Biochemist: What makes this site hard? The target is an acyl carrier protein from Actinomycetes, a small protein that holds growing acyl chains while enzymes work on them. Its surface here sets oily side chains beside an arginine and several acidic residues, so a binder must cover grease and match charge at once. The binder is a nanobody, and both chains are numbered sequentially.

Target sequence: MNKTDVVAVIIEELGARGCHLSGADLESDLIGAGMNSVNLVRVLSSLENRFDIEFDSSGFFTRPVTIARLEAEITSRVG

Starting nanobody: QVQLVESGGGLVQAGGSLRLSCAASGSITSLNIMGWYRQAPGKQRELVAAIVSFSGPEYADSVKGRFTLSRDNAKNTVYLQMNSLKPEDTAVYYCNVERRGSYWGQGTQVTVSS

Folding the sequences together gives this model.
Amino acid sequence: MNKTDVVAVIIEELGARGCHLSGADLESDLIGAGMNSVNLVRVLSSLENRFDIEFDSSGFFTRPVTIARLEAEITSRVG
Amino acid sequence: QVQLVESGGGLVQAGGSLRLSCAASGSITSLNIMGWYRQAPGKQRELVAAIVSFSGPEYADSVKGRFTLSRDNAKNTVYLQMNSLKPEDTAVYYCNVERRGSYWGQGTQVTVSS
Repeated sequence: MNKTDVVAVIIEELGARGCHLSGADLESDLIGAGMNSVNLVRVLSSLENRFDIEFDSSGFFTRPVTIARLEAEITSRVG
Repeated sequence: QVQLVESGGGLVQAGGSLRLSCAASGSITSLNIMGWYRQAPGKQRELVAAIVSFSGPEYADSVKGRFTLSRDNAKNTVYLQMNSLKPEDTAVYYCNVERRGSYWGQGTQVTVSS
């Protein structure tokens, strides 16, 4: 699965929770773009289920959560 | 699995206060959502308040300013302080833990008399 496919899935999952972004928004801080932490954790859980992966929970919110960050973390964990 | 122990419900007069607590135990990842929902007779279960591990709480509009949700992450325990209670707050209050699955408590009755 390539980077573009992963990004598309992330955008879809964000849109399902009311956060409507595009490929131009890869570096936007999702909390600053209207996501609250509850909905963001739900997006993470959906992505974990969809890609059959597990994100590292330790210190997760100590850095901005962006589409680019999520894509990189997913790509590194899919086998 | 996950077990939830709720406490603190009861009967109180309007204007009074109650404090609910819910302790989660079992196989729970450190990043989770804990919160409270309520269901009054003849109504749908509705969110009251929720909090992510290591983050601030979110509230339903109907309880903002009156209810405070806090969390002890080390104990996976949440506390709902309910102040200025109204008869319309009467409901069964359910604790919930959510992360890749959803777990519910048995519910605790809160009754606010006028």

Structural biologist: One caution first: structures and binding verdicts alike are computed, and nothing here has been measured. In the starting model, the binder's Leu31, Ile33 and Val52 cover the target's Val38 and Val41, among others. In CDR3, the binder's Glu98 pairs with the target's Arg42, while Arg99 and Arg100 both pair with the target's Glu48.

Biochemist: Round one is L31F, in CDR1. Leu31 rests on the target's Val41 and Ser57. What does a larger aromatic ring do?

Structural biologist: Predicted affinity is essentially unchanged, so the running best stays as it was. Phe31 reaches further, adding the target's Leu44, Phe55 and Phe61. Elsewhere, though, Arg100 loses its salt bridge with Glu48 and Glu98 no longer packs against Arg42. The extra oily contact may simply be offset by those losses.

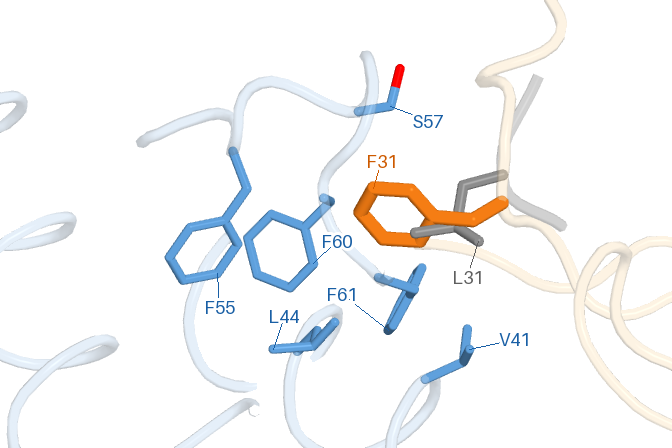
L31F in close-up, with the old side chain gray, the new one orange and target residues including Val41, Phe55 and Phe61 blue. Each close-up shows one of several predicted models, with close polar atoms joined by dashes; the description keeps to bonds found in a majority of the models.

Biochemist: Next come T29S, L31F, E98G and R100G together. Thr29 only grazes the target's Glu54; Glu98 pairs with Arg42; Arg100 bonds to Glu48 and Asn49.

Structural biologist: The set is disfavored by the calculation and dropped. The model gives no dependable placement, so there are no new contacts to read. Both glycines remove a charged side chain, which probably hurts, but the four mutations can't be separated.

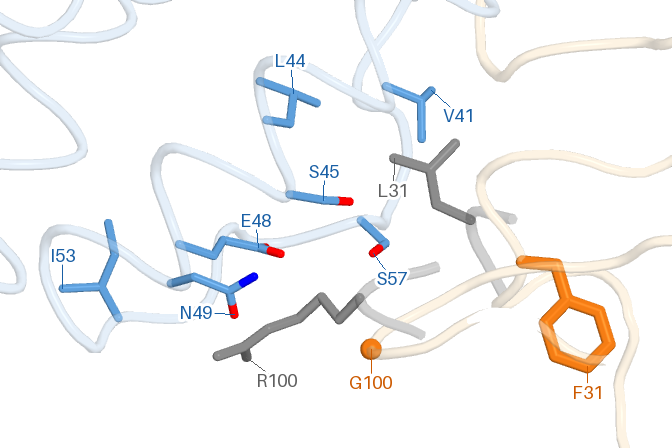
R100G and L31F laid onto the earlier design's pose, near the target's Val41, Glu48 and Asn49.

Biochemist: Now E58D with R99K. Glu58, in CDR2, packs against the target's Asn36. Arg99 hydrogen-bonds to Ser45 and pairs with Glu48. Both swaps keep the charge.

Structural biologist: Predicted binding is weaker, and the running best stands. Again the pose is too uncertain to interpret. Lysine has fewer hydrogen-bonding groups than arginine, which may matter at 99, though E58D shares the blame.

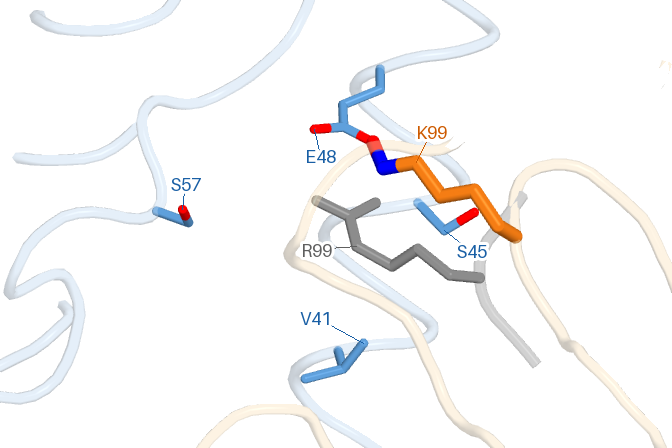
R99K in close-up, with the target's Ser45 and Glu48 among the residues drawn.

Biochemist: The following round pairs V52N with R100N. Val52 sits in CDR2 against the target's Ser37, Val38, Val41 and Phe61; Arg100 is still the partner of Glu48 and Asn49.

Structural biologist: Predicted affinity decreases, so neither is kept. No contacts can be assigned with confidence. Asparagine is a poor match for the oily surface under Val52, a likely contributor, but the loss of Arg100's charge is tangled up with it.

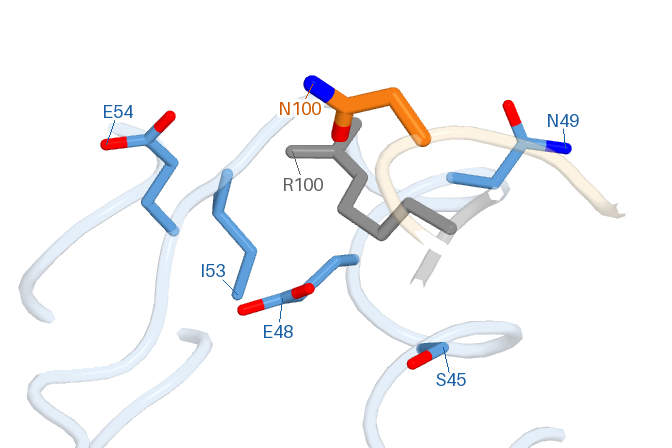
R100N in close-up, with the target's Ser45, Glu48 and Asn49 among the residues drawn.

Biochemist: A50L and R100H are next. Ala50, in CDR2, just brushes the target's Val38, and Arg100 has the contacts we've described.

Structural biologist: This pair is favored by the calculation and becomes the running best. Leu50 now packs on Val38. His100 gives up the salt bridge but packs on Glu48 and hydrogen-bonds to it, and Arg99's backbone gains a hydrogen bond to Ser45. Leucine's larger oily surface is a plausible help, though the pair was never split.

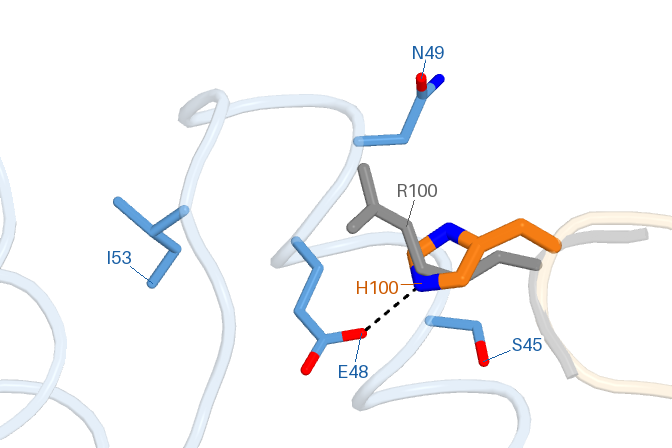
R100H in close-up, with the target's Ser45, Glu48 and Asn49 among the residues drawn.

Biochemist: On that design, S55Q stands alone. Ser55, in CDR2, hydrogen-bonds to the target's Ser37.

Structural biologist: Predicted affinity increases, and Gln55 is carried forward. It trades the hydrogen bond for packing on Ser37 and Phe61. Val52 lets go of Phe61 and Arg99's backbone bond to Ser45 disappears, while His100 picks up Glu54. Glutamine's longer side chain probably covers more of the target.

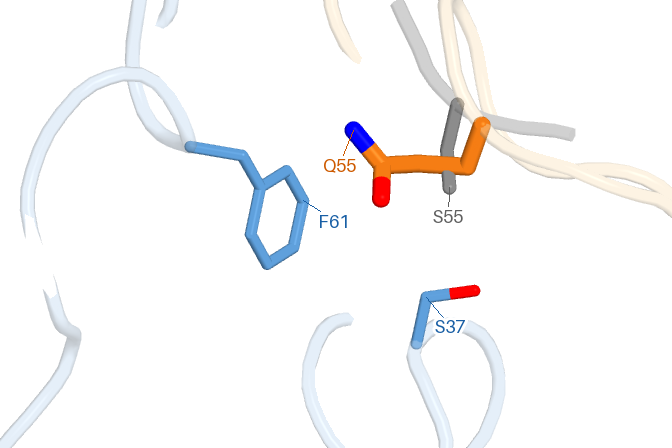
S55Q in close-up, beside the target's Ser37 and Phe61.

Biochemist: Then S30L, L31S, V52H and G56Q. Leu31 now covers the target's Val41, Ser57, Phe60 and Phe61, and Val52 covers Ser37, Val38 and Val41. Ser30 and Gly56 make only passing contact.

Structural biologist: Predicted binding is much weaker, so all four are discarded. The binder's position can't be trusted in this model. Two oily residues become polar over an oily patch, the likeliest problem, but the round can't apportion it.

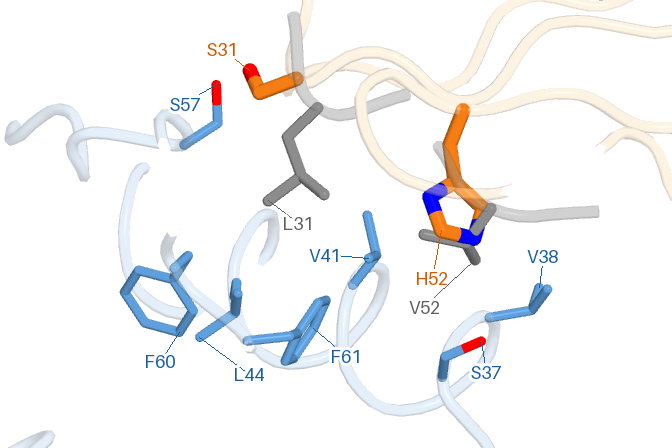
L31S and V52H in close-up, near the target's Val38, Val41, Phe60 and Phe61.

Biochemist: T29F, V52N, E58G and R99L arrive together. Thr29 skims Glu54 and Ser57, Glu58 packs on Asn36, and Arg99 holds Ser45 and Glu48.

Structural biologist: The calculation strongly disfavors them, and the running best is unchanged. There is no trustworthy interface to describe. Leu99 can't pair with Glu48 as arginine does, one probable cost among four changes.

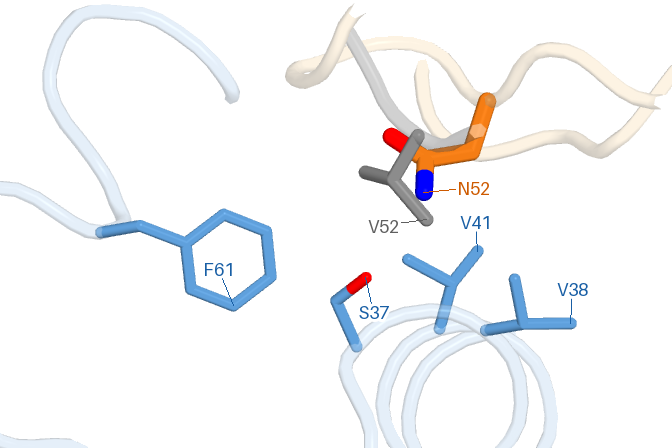
V52N in close-up, beside the target's Ser37, Val38, Val41 and Phe61.

Biochemist: V52L and E98Q look gentler: one oily residue for another, and an acid for its neutral amide. Val52 covers the two target valines; Glu98 pairs with Arg42.

Structural biologist: Even so, predicted affinity drops sharply and both are rejected. The model doesn't settle on a clear pose. Gln98 has no negative charge to offer Arg42, which may explain part of it; V52L could also be responsible.

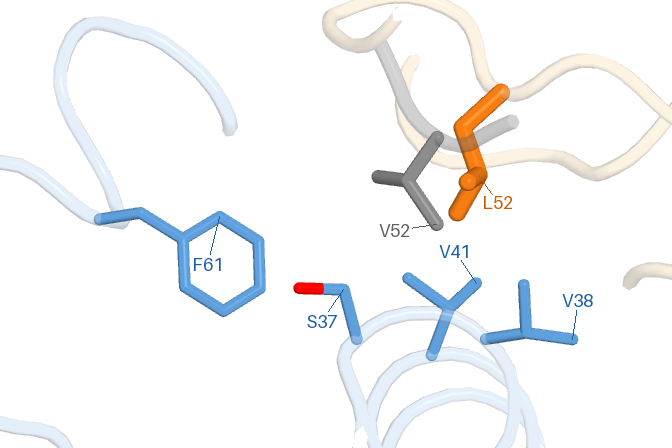
V52L in close-up, beside the target's Ser37, Val38, Val41 and Phe61.

Biochemist: L31T, G56S, E58S and R99K form another set. Leu31 lies on the oily patch, Gly56 just meets Ser37, Glu58 packs on Asn36, and Arg99 grips Ser45 and Glu48.

Structural biologist: Predicted binding is far weaker, and nothing carries over. New contacts can't be read reliably. Threonine is smaller and more polar than leucine, so it probably covers the patch less well, but this is no isolated test.

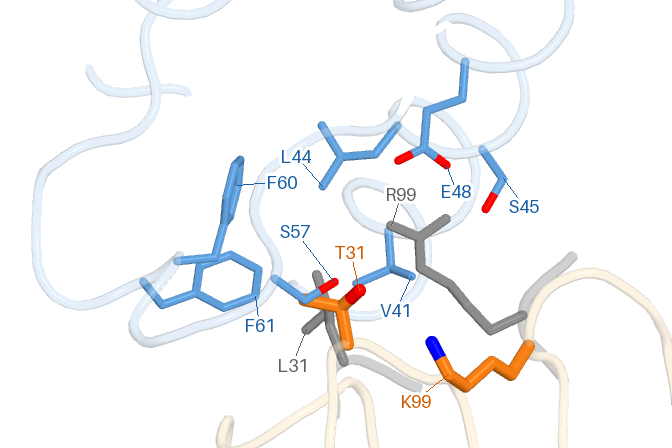
L31T and R99K laid onto the earlier design's pose, near the target's Val41, Glu48 and Phe61.

Biochemist: L31F returns, now with L50F. Leu31 touches Val41, Ser57 and both phenylalanines, 60 and 61; Leu50 packs on Val38.

Structural biologist: The pair is heavily disfavored, and both leucines stay. The interface is left unresolved. Two bulky rings may be too much to fit. L31F alone was neutral in the starting design, which casts some suspicion on L50F, but the background has changed since.

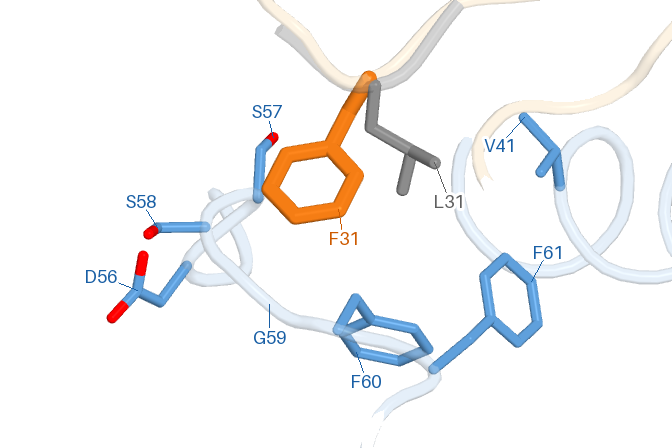
L31F laid onto the earlier design's pose, near the target's Ser57, Phe60 and Phe61.

Biochemist: Now S30A, N32S, G56D and E58D. Ser30 grazes Ser57 and Ser58, Asn32 has no steady contact, Gly56 barely meets Ser37, and Glu58 packs on Asn36.

Structural biologist: Predicted affinity increases, and all four join the running best. Their own contacts stay slight: Asp58 even swaps its packing for light touches on Asn36 and Val38. Around them, Ile33 gains Arg42, Val52 regains Phe61 and His100 gains Ser45, while Leu31 loses Val41 and His100 loses Glu54. The contacts don't show which mutation matters.

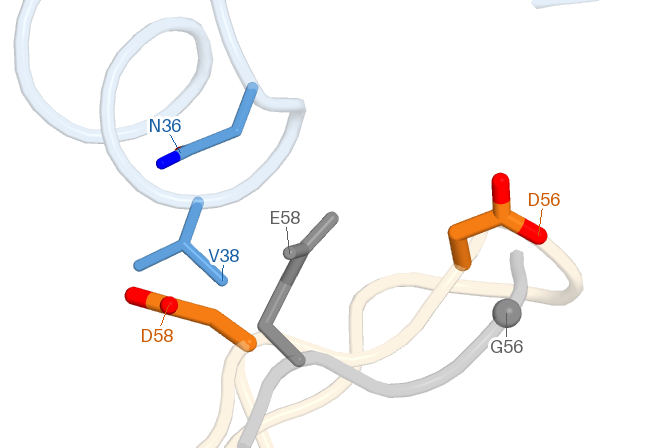
E58D and G56D in close-up, beside the target's Asn36 and Val38.

Biochemist: R99Q is a single change. Arg99 hydrogen-bonds to Ser45 and forms the salt bridge with Glu48.

Structural biologist: Predicted affinity falls steeply, so Arg99 remains. Gln99 finds no steady partner, and His100 loses its contacts with Ser45 and Glu48 too. Ala30 gains Ser57. Losing the positive charge opposite Glu48 is the likely reason.

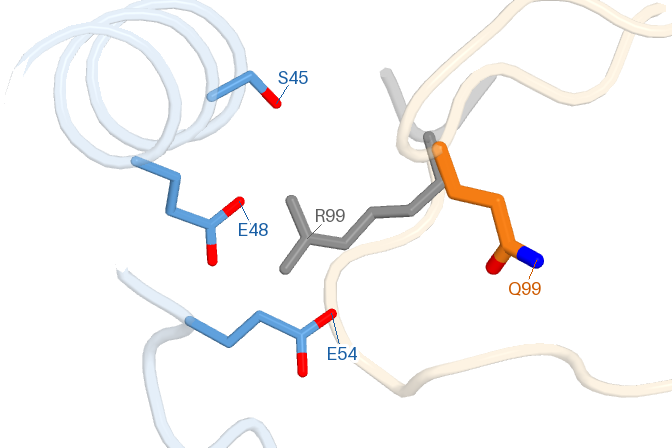
R99Q in close-up, beside the target's Ser45, Glu48 and Glu54.

Biochemist: T29N, L31R, S53D and Q55V come next. Thr29 now packs on Ser57, Leu31 on Ser57, Phe60 and Phe61, Ser53 on Phe61, and Gln55 on Ser37.

Structural biologist: Predicted binding is much weaker, and the running best holds. The model offers no contacts worth trusting. Arg31 and Asp53 put charges against phenylalanine, a probable mismatch, though the four remain unseparated.

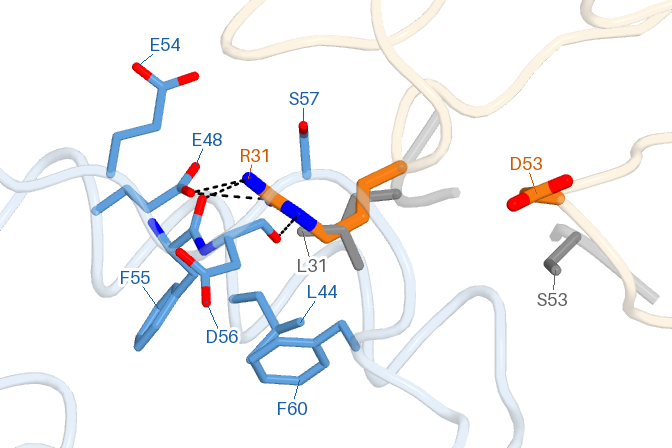
L31R and S53D in close-up, with the target's Phe55, Ser57 and Phe60 among the residues drawn.

Biochemist: R99Y with H100R moves the positive charge one place along. Arg99 has its usual two partners; His100 packs on Ser45 and Glu48 and hydrogen-bonds to Glu48.

Structural biologist: The calculation comes down firmly against it, and neither is adopted. Tyr99 only skims Glu54, and Arg100 forms a salt bridge with Glu54 instead of Glu48. Leu31 gains Leu44, but the pairing with Glu48 is gone, which probably outweighs it.

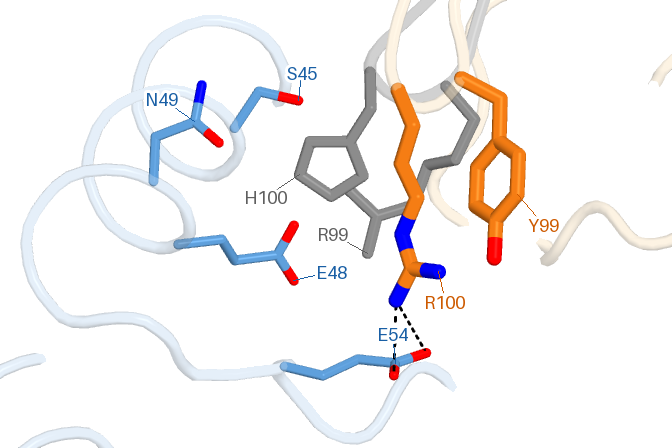
H100R and R99Y in close-up, beside the target's Ser45, Glu48, Asn49 and Glu54.

Biochemist: And R99L by itself, replacing that same arginine with an oily side chain?

Structural biologist: Predicted affinity decreases, and the mutation is dropped. Leu99 makes no steady contact, although Leu31 again gains Leu44. An uncharged side chain can't replace the salt bridge, consistent with R99Q.

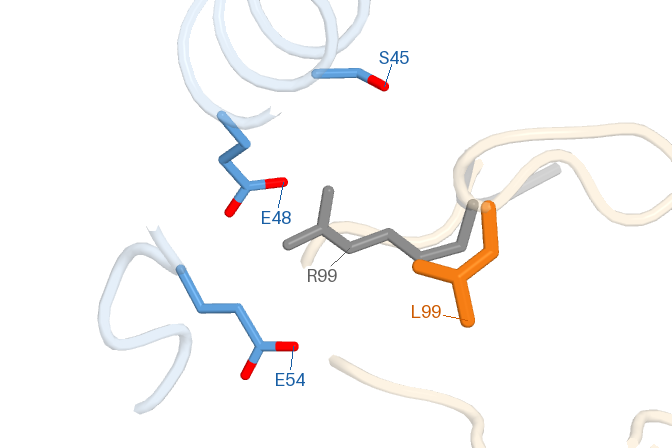
R99L in close-up, beside the target's Ser45, Glu48 and Glu54.

Biochemist: Consider L50V, I51D, D58G and E98Y. Leu50 packs on Val38, Ile51 and Asp58 touch lightly, and Glu98 pairs with Arg42.

Structural biologist: Predicted binding is far weaker, so the running best stands. Yet new contacts do form: Val50 packs on Ser37, Val38 and Val41; Gly58's backbone hydrogen-bonds to Ser37; Tyr98 packs on Val41, Leu44 and Ser57 and hydrogen-bonds to Glu48. Asp51 has no steady partner. Ile33 loses Arg42, Val52 loses Val41, and Arg99 loses its bond to Ser45. The missing charge opposite Arg42 may count against it, but the contacts don't settle the matter.

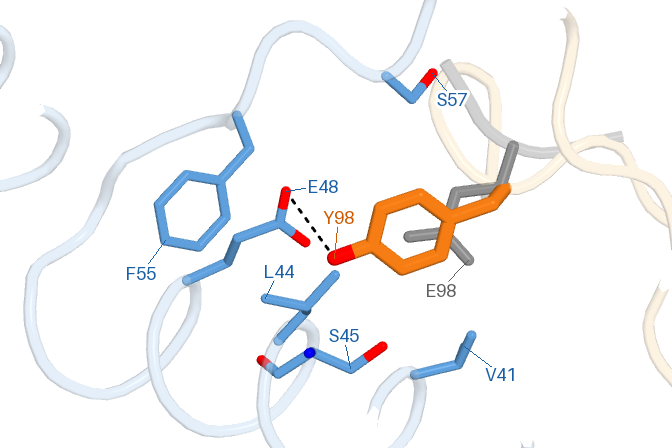
E98Y, with the old binder laid onto the new pose, near the target's Val41, Leu44 and Glu48.

Biochemist: So which design ends up on top?

Structural biologist: The one completed by S30A, N32S, G56D and E58D, which also carries A50L, R100H and S55Q. Its predicted binding is far stronger than the starting design's.

Final nanobody: QVQLVESGGGLVQAGGSLRLSCAASGSITALSIMGWYRQAPGKQRELVALIVSFQDPDYADSVKGRFTLSRDNAKNTVYLQMNSLKPEDTAVYYCNVERHGSYWGQGTQVTVSS

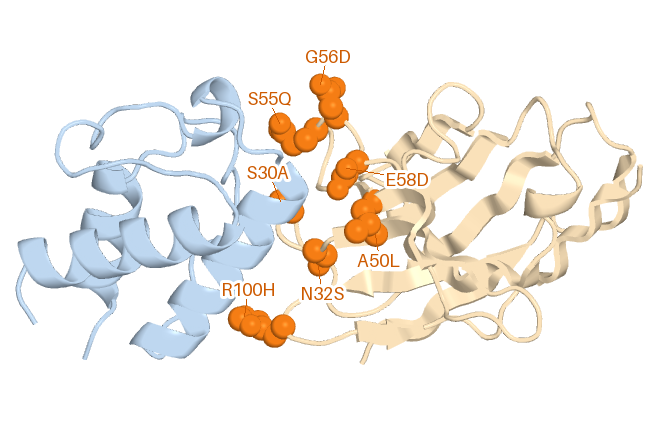
The whole final complex, target pale blue and binder pale orange, with the side chains that differ from the start as orange spheres.

Biochemist: What does this target want from a binder?

Structural biologist: The predictions favor an oily surface from CDR1 and CDR2 and precise charges from CDR3. Arg99 has the clearest support: glutamine and leucine each fail alone, and lysine and tyrosine fail in company. Keep it facing Glu48 and Ser45. Glu98 suits Arg42; glycine, glutamine and tyrosine all lose there, though always alongside other changes.

Biochemist: And the oily side?

Structural biologist: Keep Leu31 over Ser57, Phe60 and Phe61, and Val52 over Val38, Val41 and Phe61. Polar replacements at either position appear only in losing sets, as does leucine at 52. Phenylalanine at 31 is neutral alone in the starting design. Ile33 also covers the valines, but was never varied. Leu50 looks useful against Val38, and Gln55 earns its place by itself, covering Ser37 and Phe61.

Biochemist: What should a designer avoid?

Structural biologist: Uncharged residues at 99, and, more tentatively, polar or charged ones at 31 and 52 or extra bulk at 50. His100 works beside Arg99, but its benefit was never separated from Leu50's. Asp58 is uncertain too: it sits in one losing set and one winning set. Single mutations there would teach more than another bundle.